Biochemist: The target is a DUF433 domain-containing protein: MGIMDIKLNPINIEDYLEIQSNMMRLKGYRIGIEHIVKCYQEGFTAEQISQEFPGVSLMKIYVIIAYYLQNKKTVDKYINQQIFFAEQQMKQDDQKTPLPVVERLRTIRRQKEKVLNENTFFTG

The starting nanobody, numbered sequentially along its chain, is: EVQLVESGGGLVQTGDSLRLSCAASGSRFGILIMAWFRQAPGKQRELVARVTITGRLTYADFAKVRFTISRDTAKQTVYLQMSSLRPEDTAVYYCAVYAFGRTYWGQGTQVTVSS

Folding the sequences together gives this model.
Amino acid sequence: MGIMDIKLNPINIEDYLEIQSNMMRLKGYRIGIEHIVKCYQEGFTAEQISQEFPGVSLMKIYVIIAYYLQNKKTVDKYINQQIFFAEQQMKQDDQKTPLPVVERLRTIRRQKEKVLNENTFFTG
Amino acid sequence: EVQLVESGGGLVQTGDSLRLSCAASGSRFGILIMAWFRQAPGKQRELVARVTITGRLTYADFAKVRFTISRDTAKQTVYLQMSSLRPEDTAVYYCAVYAFGRTYWGQGTQVTVSS
């Protein structure tokens, strides 16, 4: 079938996905692909997913979804590993960062007490 | 970014039930874990329960029988149903969410259980 000479720009996954230290992230962003894949698995459309990641084109969302569908078993295993990692990070964050003890969101003013150091540090 | 709003706390009597809710707003997609922690006066914060995006549940020993965590995926809301409440359950209850590579914390809701 060489009658029609159609030339298409190739989609090269390395333009969309980077793998570093066994982590799969959207190239150019600090976003692991597990977040995109899980939204898709929950039934959200690529259009809905794209709106939640400002600056990420719809094209990039569809490429990640297509890559997932082609590599389901491997990516599902990877996502489970990321969830176990997330559980450990949440445990560590709890141990390192005391919760606000009744802080208004203050960020705020340095405070009425003349302490030499801020003893409560809030992360969010 | 994720913003968390807890609700449902209050003053109740021993034996009562109470349901806490935590709604994730802003960029709610991509949440991997939703959890409840609590901190009683003078104590370190402790896990109460968590649920992962795959549905796996984890409970602290004190919560296994009397508390139930659940989520509504469509609303991105996590619930903690607490039953048979005791004075030792008095604490500030915090919603926590792991999303986008970090943990987000709510401001907390006070639960007070009187004798």
């Amino acid at each position: 079938m060489g009658i029609m000479d159609i030339k298409l720009n190739p989609i090269n996954i390395e333009d969309y996905l980077e793998i570093q230290s066994n982590m799969m992230r959207l190239k150019g962003y600090r976003i692991g692909i597990e977040h995109i894949v899980k939204c898709y698995q929950e039934g959200f459309t690529a259009e809905q997913i794209s709106q939640e990641f400002p600056g990420v084109s719809l094209m990039k969302i569809y490429v990640i979804i297509a890559y997932y569908l082609q590599n389901k078993k491997t990516v599902d295993k990877y996502i489970n590993q990321q969830i176990f990692f997330a559980e450990q990070q949440m445990k560590q964050d709890d141990q390192k960062t005391p919760l606000p003890v009744v802080e208004r969101l203050r960020t705020i003013r340095r405070q009425k007490e003349k302490v030499l150091n801020e003893n409560t540090f809030f992360t969010g | 970014e994720v913003q968390l709003v807890e609700s449902g706390g209050g003053l109740v009597q021993t034996g009562d039930s109470l349901r806490l809710s935590c709604a994730a707003s802003g960029s709610r997609f991509g949440i991997l874990i939703m959890a409840w922690f609590r901190q009683a006066p003078g104590k370190q914060r402790e896990l109460v329960a968590r649920v992962t995006i795959t549905g796996r549940l984890t409970y602290a020993d004190f919560a296994k029988v009397r508390f139930t965590i659940s989520r509504d995926t469509a609303k991105q809301t996590v619930y903690l149903q607490m039953s048979s409440l005791r004075p030792e359950d008095t604490a500030v209850y915090y919603c926590a969410v792991y999303a986008f590579g970090r943990t987000y914390w709510g401001q907390g809701t006070q639960v007070t259980v009187s004798s």

Structural biologist: Every structure and outcome here is predicted, and none is measured.

Biochemist: What happens with Thr54Arg and Phe100Asp in the binder?

Structural biologist: Predicted affinity rises, and this mutant becomes the incumbent, the design to build on. In CDR2, Thr54 only grazes the target, whereas Arg54 forms a salt bridge with target Asp76, hydrogen-bonds to Gln41 and Asn80, and lies against Ile79 and Ile83. In CDR3, Phe100 has no steady partner, but Asp100 pairs with target Arg25 and Arg30. Both new charges meet their opposites and the pose shifts, so neither replacement can take sole credit.

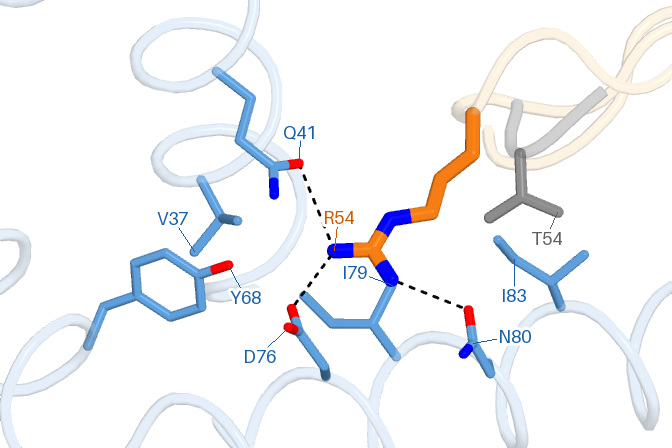
Thr54Arg near target Gln41, Asp76 and Asn80, with the old side chain gray, the new one orange and target residues blue. Throughout, dashed lines are the polar contacts of just the one model drawn; the text follows the consensus of the predictions, so the two can differ.

Biochemist: What about Ile53Gln next door?

Structural biologist: Predicted affinity falls sharply, so Ile53 stays. It nestles among target Glu34, His35, Lys38 and Ile83, while the glutamine mutant has no reliable placement. Despite the charged neighbours, this spot probably needs a nonpolar side chain against Ile83 and the carbon portions of the others.

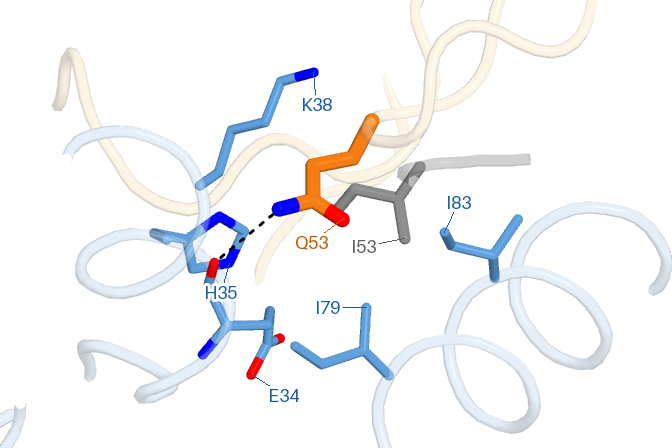
Ile53Gln among target Glu34, His35, Lys38 and Ile83.

Biochemist: And Ile31Arg with Leu32Val, in CDR1?

Structural biologist: The pair comes out far behind in the prediction. In the incumbent, Ile31 brushes target His35, and Leu32 rests against target Glu34, Gln82 and Ala86. Valine may be too short, or arginine awkward to accommodate, but without a dependable pose the cause stays open.

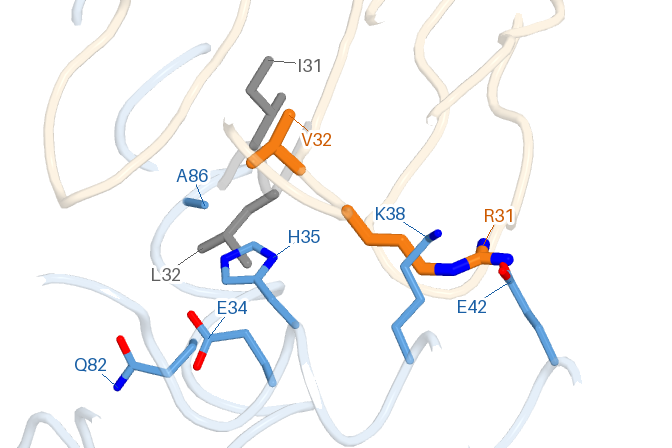
Ile31Arg and Leu32Val, overlaid on the earlier pose, near target Glu34, His35, Gln82 and Ala86.

Biochemist: How do Gly30Thr, Ile31Val and Leu32Phe fare together?

Structural biologist: Predicted affinity decreases, and the incumbent stands. Where Gly30 only skims target His35, Thr30 packs against it and hydrogen-bonds to target Glu34. Val31 has no lasting contact, and Phe32 trades target Ala86 for Ile83. Binder Ile53 gains a backbone hydrogen bond to target Lys38 but leaves His35, and binder Arg54 loses its bond to target Gln41. The larger ring may disturb CDR2, though this mutant does not isolate it.

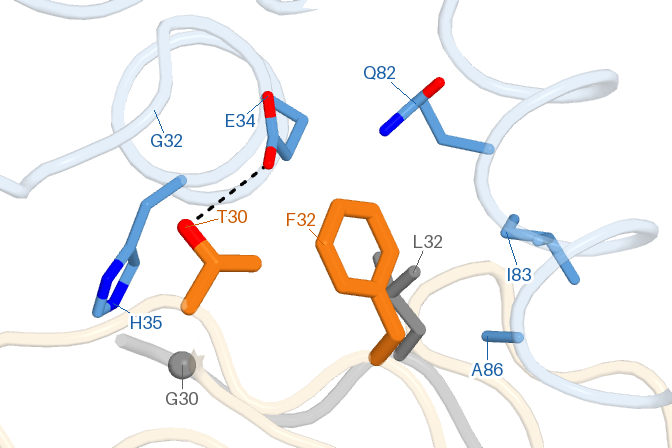
Gly30Thr and Leu32Phe beside target Glu34, His35, Gln82 and Ile83.

Biochemist: What comes of Leu32His, Thr52Phe and Arg54Tyr?

Structural biologist: A large fall in predicted affinity, with no trustworthy pose. The mutant makes position 32 more polar, puts a bulky ring where Thr52 meets target Ile83, and removes the charge that pairs with target Asp76. Any of these could be responsible, and none is kept.

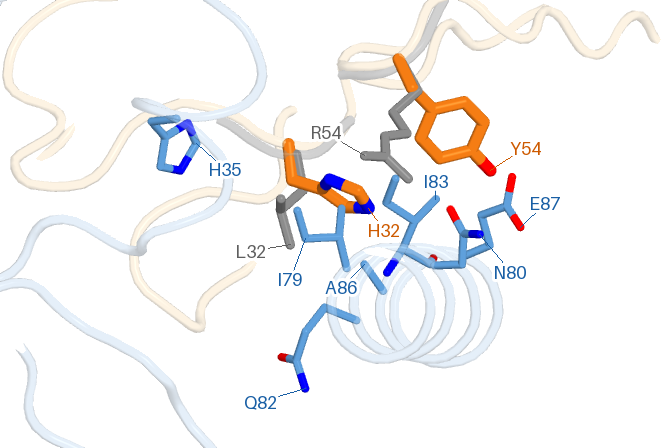
Leu32His and Arg54Tyr, overlaid on the earlier pose, near target Asn80, Gln82 and Ile83.

Biochemist: What about Gly30Asp with Tyr98Phe?

Structural biologist: This mutant comes out behind in the prediction and is dropped. Asp30 adds packing against target Gly32 and a hydrogen bond to His35, but brings its negative charge close to target Glu34, so repulsion is a plausible cost. Phe98 keeps the tyrosine's contacts with target Ala86 and Gln89. Elsewhere, binder Arg45 gains a bond to the backbone of target Asp94, while binder Arg50 loses its packing against target Glu87.

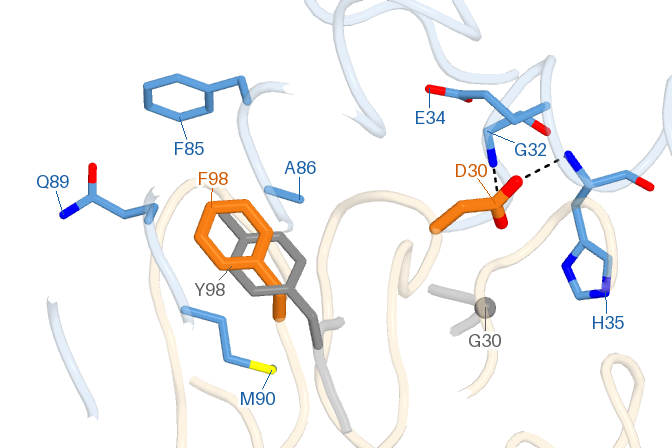
Gly30Asp and Tyr98Phe with target Glu34, His35, Ala86 and Gln89.

Biochemist: And Arg54Gly alone?

Structural biologist: Predicted affinity decreases greatly, so Arg54 remains. Glycine keeps only a faint contact with target Ile83, giving up the Asp76 salt bridge, the bonds to Gln41 and Asn80, and the packing against Ile79. This suggests that the arginine is an anchor, with a charged tip for polar partners and a long stem for nonpolar ones.

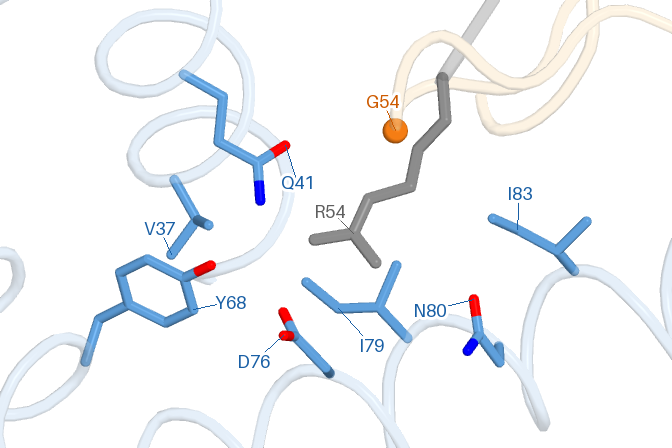
Arg54Gly facing target Gln41, Asp76, Ile79, Asn80 and Ile83.

Biochemist: What does Gly30Thr do by itself?

Structural biologist: Predicted affinity increases, making this the new incumbent. Thr30 turns a glancing contact with target His35 into packing and hydrogen-bonds to the backbone of target Gly32. It seems to fill the space without aspartate's unwelcome charge. The earlier loss with Thr30 therefore points to Ile31Val, Leu32Phe or the way the replacements combine.

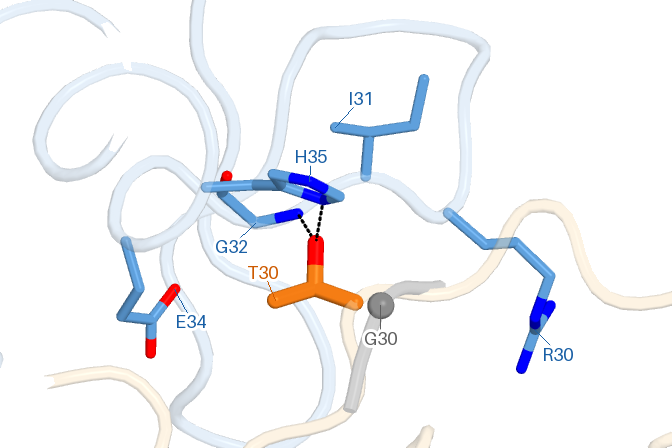
Gly30Thr beside target Gly32, Glu34 and His35.

Biochemist: How does Ser27Asn with Tyr98Phe compare?

Structural biologist: It comes out about level in the prediction, so the incumbent holds. Neither serine nor asparagine at binder position 27 engages the target steadily, and either ring at 98 lies against target Ala86 and Gln89.

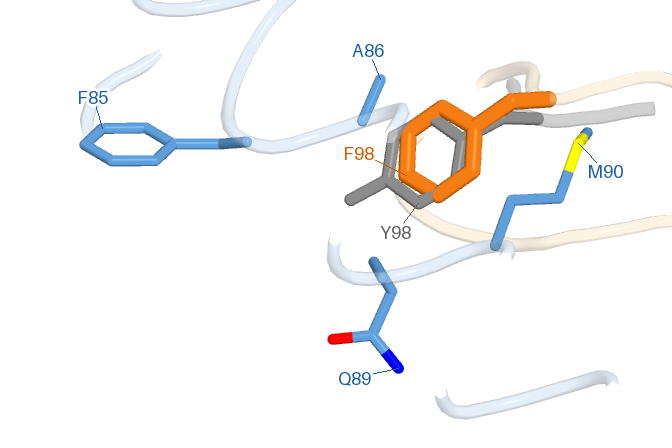
Tyr98Phe near target Phe85, Ala86, Gln89 and Met90.

Biochemist: And Tyr98Phe on its own?

Structural biologist: Predicted affinity is essentially unchanged, and the mutant is set aside. The ring keeps its partners, suggesting that the hydroxyl is dispensable and that Asp30 is the likelier burden in the earlier pair. Binder Ile53 gains a backbone hydrogen bond to target Lys38, without evident benefit.

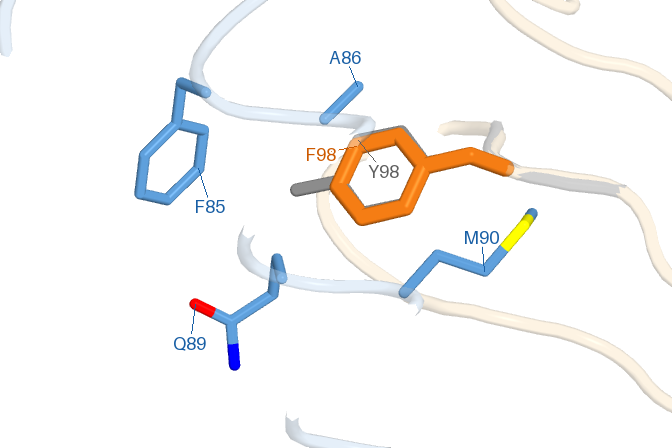
Tyr98Phe near target Ala86 and Gln89, with the old binder overlaid on the new pose.

Biochemist: What about Arg28Ile, Tyr98Phe and Arg102Lys?

Structural biologist: The prediction is roughly a tie, leaving the incumbent in place. Arg28's hydrogen bond to the backbone of target Pro54 gives way to light contact between Ile28 and target Arg30 and Ile31. Phe98 packs as tyrosine does, and neither residue at binder position 102 finds a regular partner.

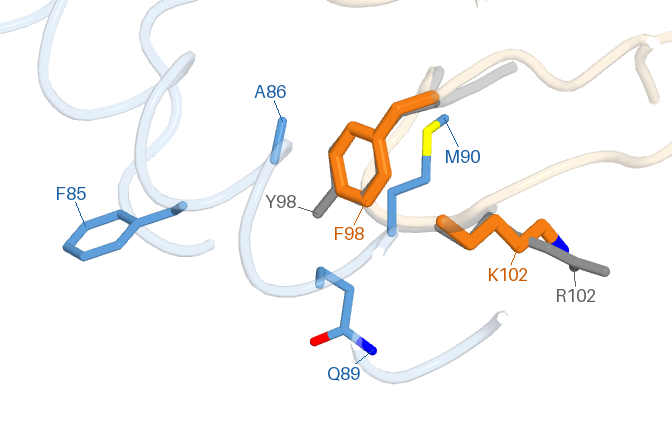
Tyr98Phe and Arg102Lys with target Phe85, Ala86, Gln89 and Met90.

Biochemist: How do Arg50Ile, Thr52Gln and Arg54Asn fare?

Structural biologist: They come out far behind in the prediction and are discarded. No convincing pose emerges. Removing the arginines forfeits salt bridges to target Glu87 and Asp76, while glutamine puts a longer polar chain where Thr52 meets target Ile83. Losing Arg54 might suffice, judging by the glycine mutant.

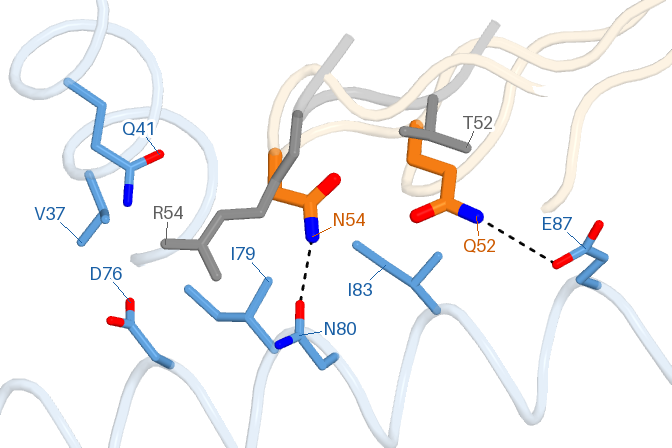
Thr52Gln and Arg54Asn near target Asp76, Asn80, Ile83 and Glu87.

Biochemist: And Thr30Val, Ile53Arg and Arg54Lys?

Structural biologist: Predicted affinity falls steeply, and the incumbent stays. The pose is uncertain, so chemistry offers only possibilities. Valine lacks threonine's hydroxyl near target Gly32, Arg53 brings positive charge toward target Lys38, and Lys54 keeps the charge but lacks arginine's broad hydrogen-bonding tip.

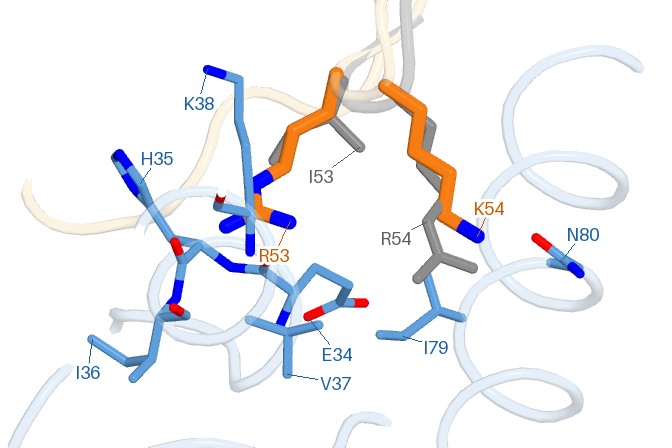
Ile53Arg and Arg54Lys, overlaid on the earlier pose, near target Glu34, Lys38 and Asn80.

Biochemist: What does Ser27Asn do alone?

Structural biologist: Predicted affinity holds about steady, and the incumbent is retained. Like serine, the asparagine makes no persistent contact with the target.

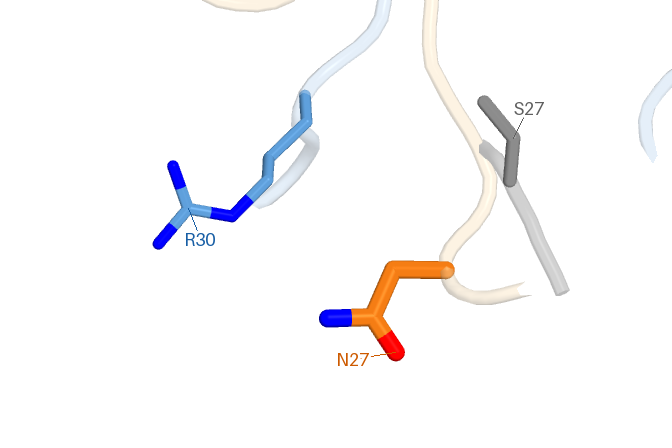
Ser27Asn with target Arg30, the old binder overlaid on the new pose.

Biochemist: And Ser27Asn, Arg28Ile and Tyr98Phe together?

Structural biologist: This mutant comes out ahead in the prediction and becomes the incumbent. Asn27 now rests against target Arg30, Ile28 grazes target His35 in place of arginine's bond to Pro54, and Phe98 extends its packing to target Phe85 and Met90. Binder Phe29 moves from target Arg30 to Ile31, and its backbone hydrogen-bonds to target His35 and the Gly32 backbone, while binder Thr30 loses its contacts with those residues. None of these replacements helps in the earlier mutants, so the gain probably depends on their combination, perhaps through a resettling of CDR1.

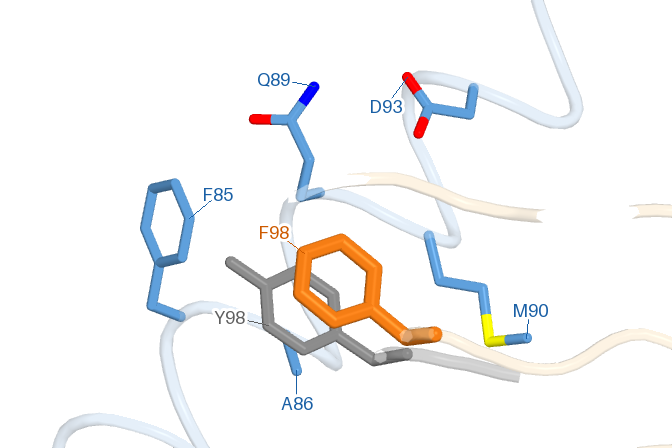
Tyr98Phe with target Phe85, Ala86, Gln89, Met90 and Asp93.

Biochemist: What about Thr103Tyr in CDR3?

Structural biologist: Predicted affinity decreases by a wide margin, so Thr103 is kept. It fits against target Met90 and Asp93 and hydrogen-bonds to the latter, whereas the mutant cannot be placed with confidence. Tyrosine also has a hydroxyl, but its ring probably holds it too far out and crowds the helix.

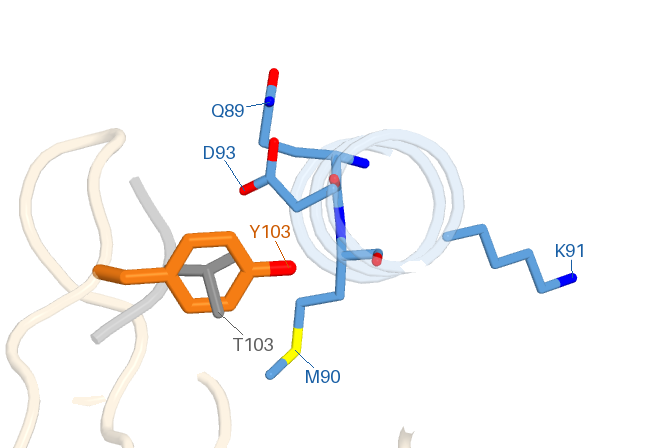
Thr103Tyr beside target Gln89, Met90 and Asp93.

Biochemist: Which design is best overall?

Structural biologist: The one carrying Ser27Asn, Arg28Ile, Gly30Thr, Thr54Arg, Tyr98Phe and Phe100Asp. It comes out far ahead of the start in the prediction, with a confidently modelled interface: EVQLVESGGGLVQTGDSLRLSCAASGNIFTILIMAWFRQAPGKQRELVARVTIRGRLTYADFAKVRFTISRDTAKQTVYLQMSSLRPEDTAVYYCAVFADGRTYWGQGTQVTVSS

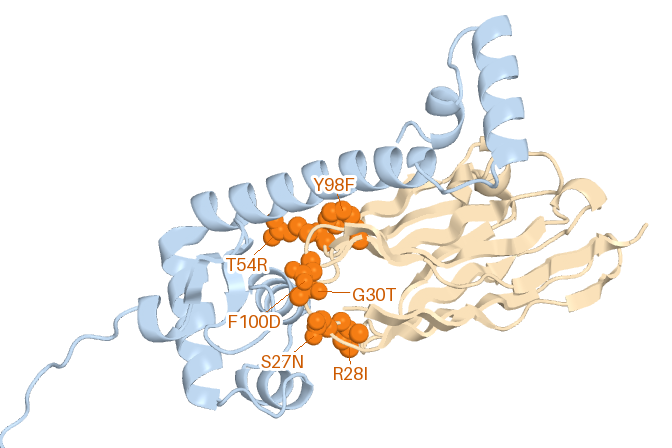
The whole final complex, with the target pale blue, the binder pale orange and side chains that differ from the start as orange spheres.

Biochemist: So what does this target want from a binder?

Structural biologist: The predictions favor matched charges around snug nonpolar packing. Binder Arg54, facing target Asp76, is the best-supported charge. Binder Asp100 also pairs with target Arg25 and Arg30, binder Arg50 and Arg56 with target Glu87, and binder Arg45 with target Asp94, though their separate contributions are untested.

For packing, they favor nonpolar Ile53, compact, hydrogen-bonding Thr103 and, less certainly, Leu32 and Thr52. Binder Ile33, Phe37 and Phe98 surround target Met90. In CDR1, small, neutral Thr30 is preferred, while Asn27 and Ile28 show a benefit only together with Phe98.

They argue against stripping away Arg54, putting a polar residue at 53 or a bulky one at 103, and probably against an acid at 30, beside target Glu34.